Researcher: The target is a sugar O-acyltransferase from Campylobacter fetus, or possibly one domain of it, with this sequence: MEKFISYLLIKFSNHICIRYRRWIAMHYPNKDVRLHFWKISRVQIGDNSEAAMGMHVIDDSDNEKCQLIIGKNVSIAAGATFVCCSEPSFSVNLKEISYVKENLIKKSTITIGDDTWIGANTTILPGVKIGKFCIIGAGSIVTKDVDDFSIAVGVPAKVIRKLKLTSSNKMYNYE

The starting design is a 63-residue minibinder: DGPTYVVDLKTEEDEEKLKRILAEILGIPPEDEAYEHFDRFNRSLVKLAKEGNQEVIVEPVEN

Structure prediction before any mutation:
């Protein structure tokens, strides 16, 4: 039954509106179906990446101005939230205050580099660029860019470890 | 803070050692749900290191 339902969802996926594509991507038990629906709901995800149940994307899906771009071989654990757009949705007056408009309303692409692991229940803020081969610890809130080969944890997330690849005969590392 | 780890990735035991080091750093118990994510991350890192005939070093960030 589930395999047949999964087949039908994928086969007819183009007849499903963006809001429901994202609902399916967030909730459906089968990981390949979730990935398929993320890819057709204005989220870029590279090959061999996985998104666990409960991945949440806050963006302007009707206006493509802010995007989530996920590289290859990325593992996104349950409940991770990517905040591509942050603004006071129903407060017309608050949006027009210069300080709020210039400093607090954020609409910017989030990028996740290849081979990175995003821990469970993390939050990634607008415009953050996380590099390749990073680990973001569970429950972290990432407010700033994270360089390649970094382990970052906390609220706000801070890099606590670097990963280096070194030949036994050389001091110089990768990259 | 903490020690620097060097893992020579020659055997399956070495790969499991890397997983244990990462779990300790992240404060994650060995039977946690995160194990599958460790496995994926570790396989990718091990693949990259082996292609370059390299060791993996896990070191603290300097202040």
């Amino acid at each position: 039954m589930e395999k047949f339902i999964s087949y039908l969802l994928i086969k007819f996926s183009n007849h499903i509106c963006i809001r429901y594509r994202r609902w399916i991507a967030m909730h459906y038990p089968n990981k390949d179906v979730r990935l398929h629906f993320w890819k057709i709901s204005r989220v870029q995800i590279g090959d061999n990446s996985e998104a666990a149940m409960g991945m949440h994307v806050i963006d302007d899906s009707d206006n493509e101005k802010c995007q989530l771009i996920i590289g290859k071989n990325v593992s996104i654990a349950a409940g991770a939230t990517f905040v591509c757009c942050s603004e006071p949705s129903f407060s017309v007056n608050l949006k027009e205050i210069s300080y709020v408009k210039e400093n607090l309303i954020k609409k910017s692409t989030i990028t996740i580099g290849d081979d990175t692991w995003i821990g469970a229940n993390t939050t990634i803020l607008p415009g953050v660029k996380i590099g390749k081969f990073c680990i973001i610890g569970a429950g972290s809130i990432v407010t700033k860019d994270v360089d390649d080969f970094s382990i970052a944890v906390g609220v706000p997330a801070k890099v606590i470890r670097k990963l280096k690849l070194t030949s036994s005969n050389k001091m110089y590392n990768y990259e | 803070d903490g020690p620097t780890y060097v893992v020579d990735l020659k055997t399956e035991e070495d790969e499991e050692k890397l997983k244990r080091i990462l779990a300790e750093i992240l404060g994650i118990p060995p039977e946690d749900e995160a194990y599958e994510h460790f496995d994926r991350f570790n396989r990718s890192l091990v693949k990259l290191a082996k292609e370059g005939n390299q060791e993996v070093i896990v070191e603290p960030v300097e202040n």

Where does it sit?

Modeller: On a site made largely of strands. The binder's second strand pairs with the target backbone from K162 to T166, while its two helices cover a hydrophobic patch formed by target W117, F133, I135, F149 and L163. All structures and binding outcomes here come from computational predictions, not measurements. Each mutant is compared with its parent, the best design so far.

Researcher: What does E55R do to binding?

Modeller: It is predicted to strengthen binding, and this mutant becomes the parent. On the binder's second strand, arginine keeps glutamate's backbone hydrogen bond with target T166 and also lies against that residue. Binder N53 gains a backbone bond to target S168, while binder P3 loses one to target R161. Extending the strand pairing may account for the gain.

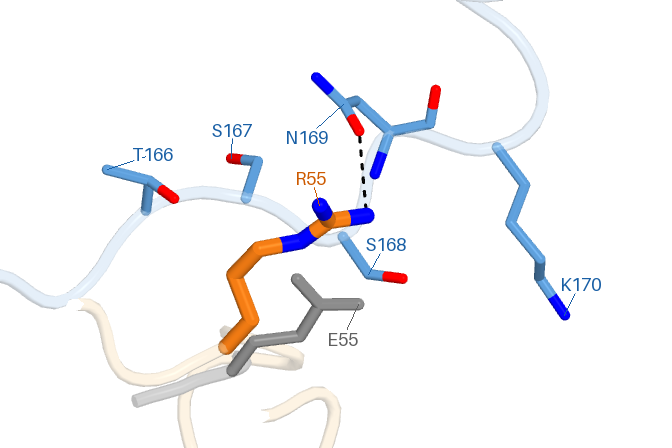
E55R beside target T166 to K170, with the old side chain gray, the new one orange and target residues blue. Here and below, any dashes link polar atoms that lie close in one sampled model; the text counts only contacts that most of the models share.

Researcher: Relative to the parent, would R40L+I57W raise or lower binding?

Modeller: Lower it, most likely. On the second helix, binder R40 hydrogen-bonds to target S75 and the backbone of target N48, and leans on target E50. Leucine only rests against target S75. On the strand, W57 keeps its backbone pairing and adds packing with target K164 and a hydrogen bond to target T166. The lost polar contacts may outweigh those additions, though neither substitution appears alone.

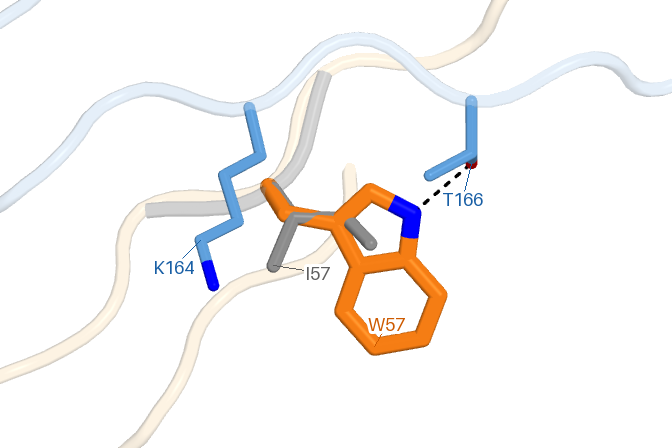
I57W with target K164 and T166.

Researcher: Does L26V retain less affinity than the parent?

Modeller: No, its predicted affinity is about the same, so the parent stays. Leucine and valine both reach target W117 and I135 from the first helix, suggesting that a shorter hydrophobic side chain suffices.

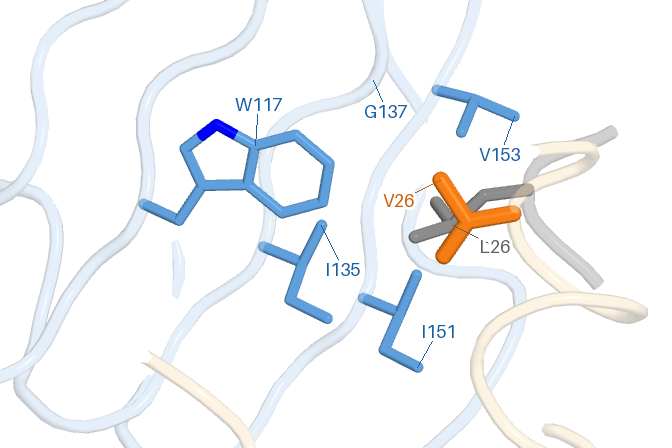
L26V near target W117, I135 and I151.

Researcher: How does P3A compare with the parent in affinity?

Modeller: It matches the parent closely in the predictions and is not kept. Either residue in this opening loop only grazes target R161. Binder D1 gains a salt bridge to that arginine, with no evident benefit.

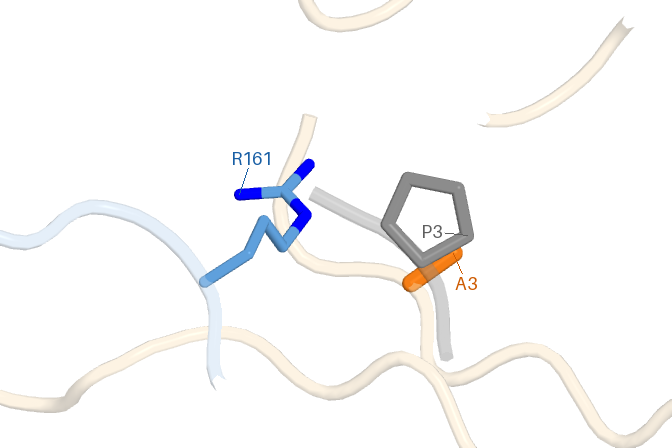
P3A beside target R161.

Researcher: Is I25W+Q54W something I'd regret ordering?

Modeller: Probably; predicted binding gets far worse. On the first helix, W25 lies against target R161 as isoleucine does. On the second strand, W54 still touches target L165 and T166, but loses glutamine's hydrogen bond to the backbone of target L165. That loss may matter, as may the bulk of two tryptophans, but their effects cannot be separated.

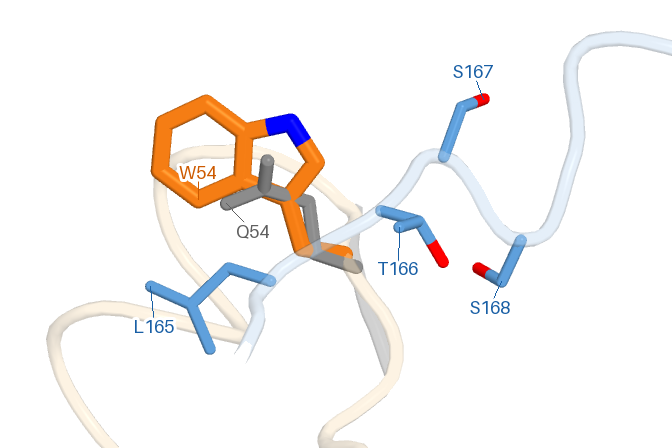
Q54W alongside target L165 to S168.

Researcher: What's the likely effect of V61I?

Modeller: Likely no real change, so valine stays. Just past the binder's second strand, isoleucine keeps contact with target V159 and I160, trades target R161 for K162, and loses the backbone bond to target I160. This end of the pairing seems to tolerate some rearrangement.

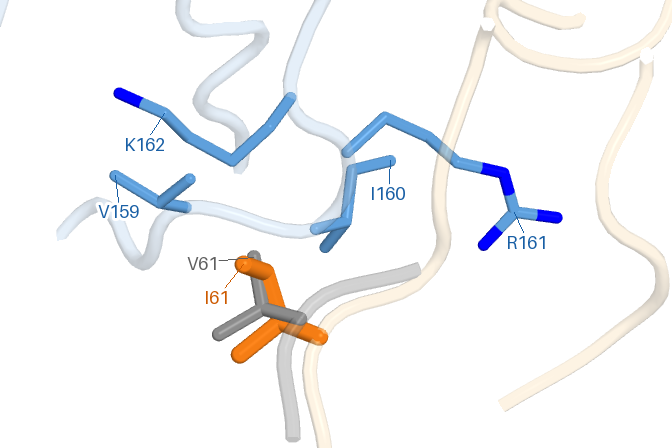
V61I alongside target V159 to K162.

Researcher: What does D1S+P60Y do to binding?

Modeller: It strengthens predicted binding, and both substitutions carry forward. Binder D1 has a backbone hydrogen bond to target R161, whereas serine makes no lasting contact. At the end of the second strand, proline only brushes the target, but tyrosine settles against target R161. Binder V61 also reaches target K162, and binder N63 bonds to the backbone of target V159. An aromatic ring suits arginine's flat, charged group, which is one plausible contribution to the pair's gain.

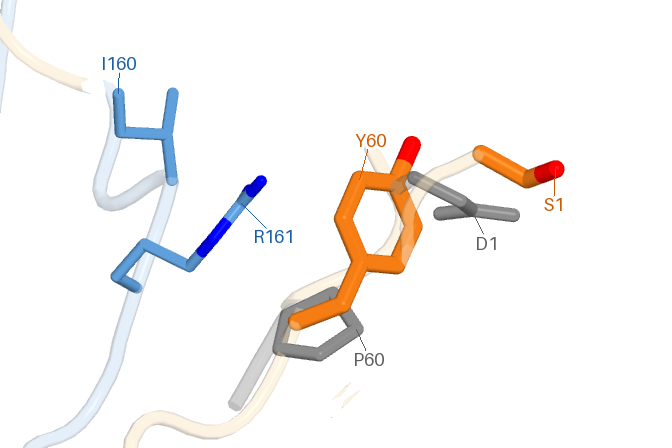
P60Y and D1S with target I160 and R161.

Researcher: Would L45W+V58W be expected to raise or lower binding relative to the parent?

Modeller: Lower it, most likely by a wide margin. In the parent, helix residue L45 meets target F133 and F149, and strand residue V58 meets target R161 and L163. The mutant cannot be placed reliably on the target, so its contacts are unknown. One or both tryptophans may be too large for the space.

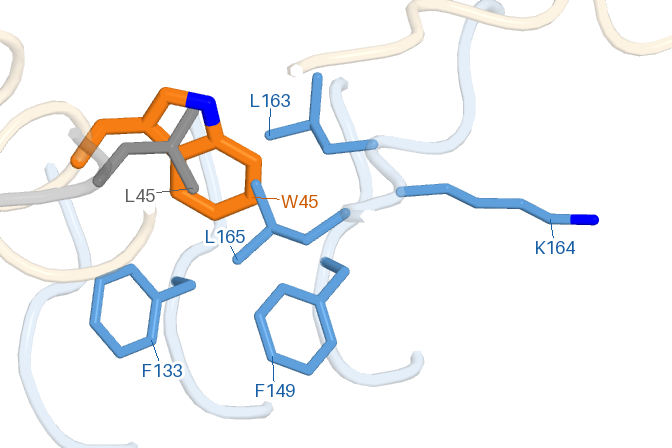
L45W with target F133, F149 and L163 to L165.

Researcher: Does Y60M retain less affinity than the parent?

Modeller: Yes, it is predicted to retain less. Methionine still touches target R161, but binder N63 loses its bond to target V159 and binder F41 loses contact with target C134. A hydrogen bond gained between binder S44 and target D115 apparently does not compensate. In this parent, the ring may support the interface better than a flexible chain.

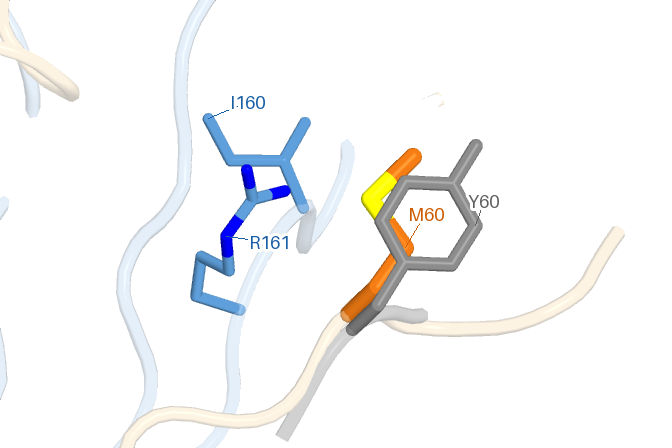
Y60M beside target I160 and R161.

Researcher: I would like to know how E59Q compares with the parent.

Modeller: Its computed affinity is about level, and the parent stays. Glutamine preserves the strand's backbone bond to target K162 and replaces a salt bridge to target K164 with a hydrogen bond. Binder L45 also slips away from target F149. A neutral polar partner appears adequate for that lysine.

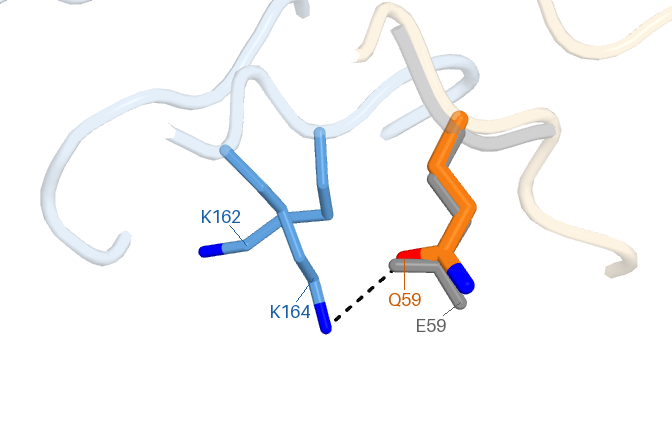
E59Q with target K162 and K164.

Researcher: Would I regret ordering G2D+L26H?

Modeller: Probably; modelled binding gets worse. Binder position 2 hardly reaches target R161 either way. Histidine keeps leucine's contact with target I135 and adds target I151. Binder N63 loses its bond to target V159, while binder S44 gains one to target D115. A polar ring may sit poorly between isoleucines, although G2D could contribute.

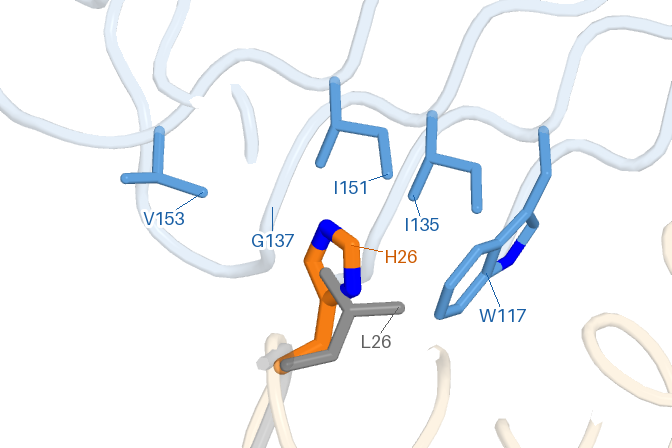
L26H near target W117, I135 and I151.

Researcher: What's the likely effect of V58D?

Modeller: Likely a large loss in predicted binding. Valine sits against target R161 and L163 within the paired strand, and with aspartate no dependable bound arrangement emerges. Despite the nearby arginine, the position seems to need nonpolar packing, perhaps because a carboxylate would have to shed water beside the leucine.

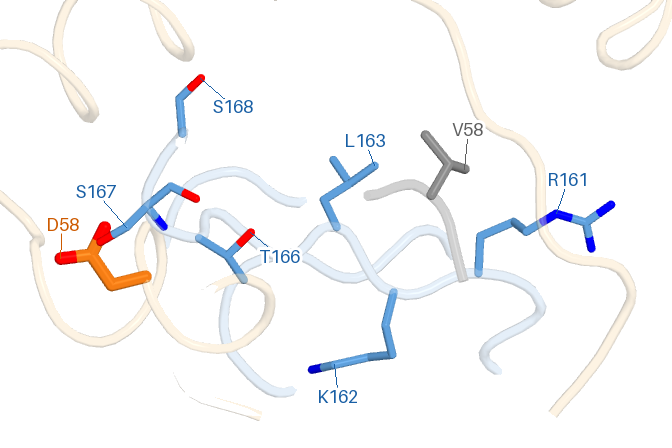
V58D laid onto the parent's pose, near target R161 to L163.

Researcher: What does F38V do to binding?

Modeller: It is predicted to strengthen binding, making this mutant the parent. Both side chains touch target W117 from the second helix. Binder H37 switches from packing against target S75 to hydrogen-bonding with it. Binder R40 gains a salt bridge to target E50 but loses its bond to target V74, and binder A34 leaves target W117. The smaller residue may let the helix settle into better polar contacts.

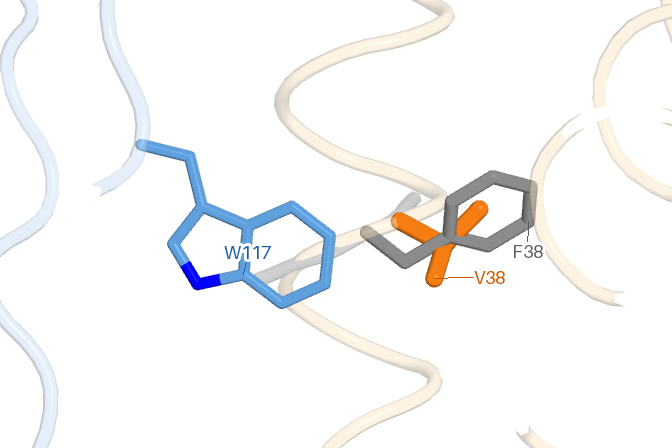
F38V beside target W117.

Researcher: Relative to the parent, would Y60P+V61E raise or lower binding?

Modeller: Neither; expected binding is about unchanged, and the pair is not kept. Proline gives up most of tyrosine's contact with target R161. Glutamate keeps the backbone bond to target I160 but no longer touches target R161 or K162, and binder N63 lets go of target K158 and V159. The contacts do not explain why this costs so little when Y60M is unfavorable.

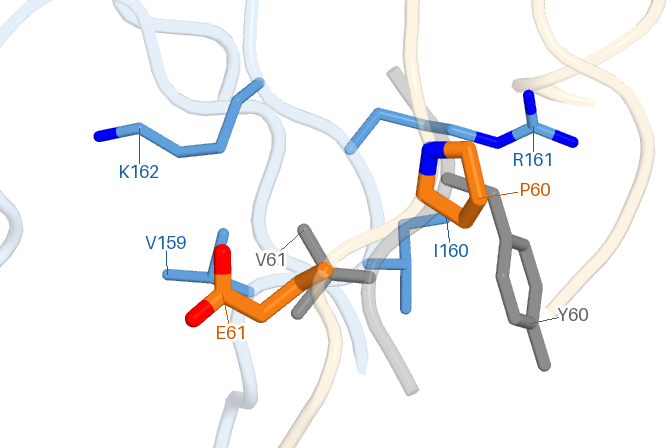
V61E and Y60P alongside target V159 to K162.

Researcher: Does L26K+Y60Q retain less affinity than the parent?

Modeller: Yes, far less in the predictions. Lysine takes leucine's place against target W117 and I135 and reaches target G137, bringing charge to a hydrophobic surface. Glutamine hydrogen-bonds to target R161 instead of lying against it. Binder P3 also bonds to that arginine, and binder R40 replaces H37 in bonding to target S75. Burying the lysine and losing the ring could both hurt.

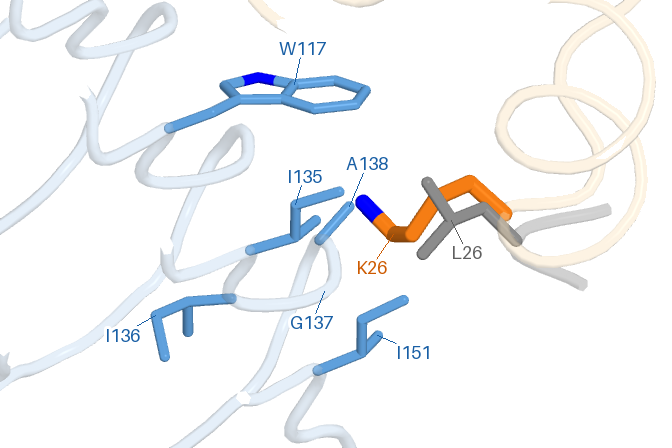
L26K near target W117, I135, G137 and I151.

Researcher: How does H37E compare with the parent in affinity?

Modeller: It is a close match as modelled, so histidine stays. From the second helix, glutamate likewise hydrogen-bonds to target S75 and touches target W117, although binder R40 loses its packing against target E50. Either polar side chain seems able to serve.

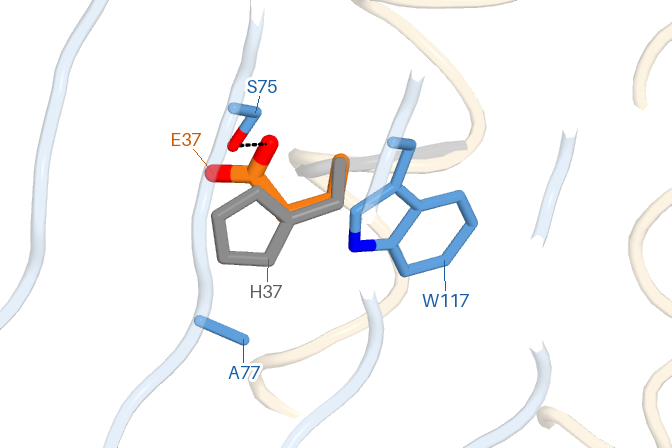
H37E with target S75, A77 and W117.

Researcher: Is N63F something I'd regret ordering?

Modeller: Not really; predicted binding holds steady, and the parent stays. At the binder's last position, phenylalanine keeps contact with target K158 but loses asparagine's hydrogen bond to the backbone of target V159. That bond may be worth little by itself at a chain end.

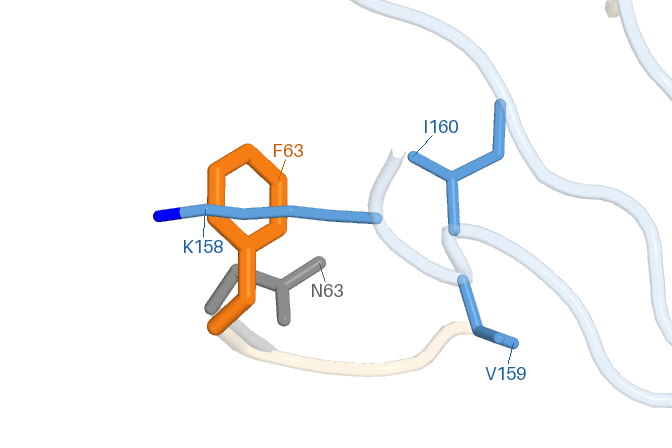
N63F beside target K158, V159 and I160.

Researcher: Which design is best overall?

Modeller: The one carrying D1S+F38V+E55R+P60Y, which has a confidently modelled interface and is predicted to bind far better than the start: SGPTYVVDLKTEEDEEKLKRILAEILGIPPEDEAYEHVDRFNRSLVKLAKEGNQRVIVEYVEN

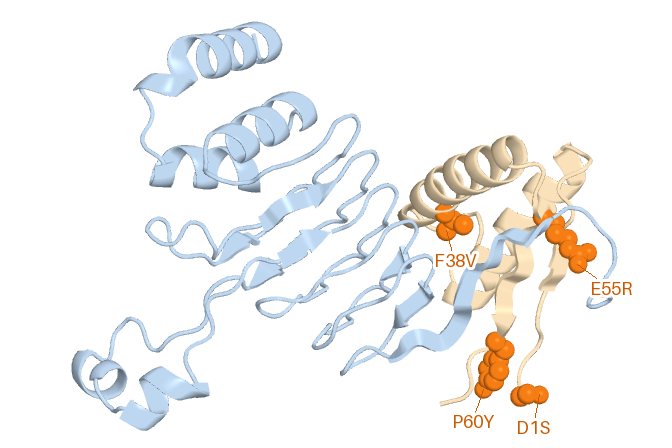
The final complex, with the target pale blue, the binder pale orange and side chains that differ from the start as orange spheres.

Researcher: What does this target want from a binder?

Modeller: The predictions favor extended backbone pairing, with binder residues 53 to 61 running along target S168 to I160. Along that binder stretch they favor arginine over glutamate at 55, a small nonpolar residue at 58, and glutamate or glutamine at 59 for target K164. Tyrosine at 60 outdoes methionine against target R161, though proline is tolerated alongside V61E.

On the binder's helices, the favored design covers the hydrophobic patch with L26, F41, L45 and L48. Valine serves equally at 26 and better than phenylalanine at 38. At the polar rim, it offers a hydrogen-bonding residue at 37 for target S75 and arginine at 40 for target N48 and E50. Binder positions 3, 61 and 63 appear more forgiving.

The predictions argue most directly against aspartate at 58. From paired substitutions only, they also discourage histidine or lysine at 26, R40L+I57W, and tryptophans at 25 and 54 or at 45 and 58.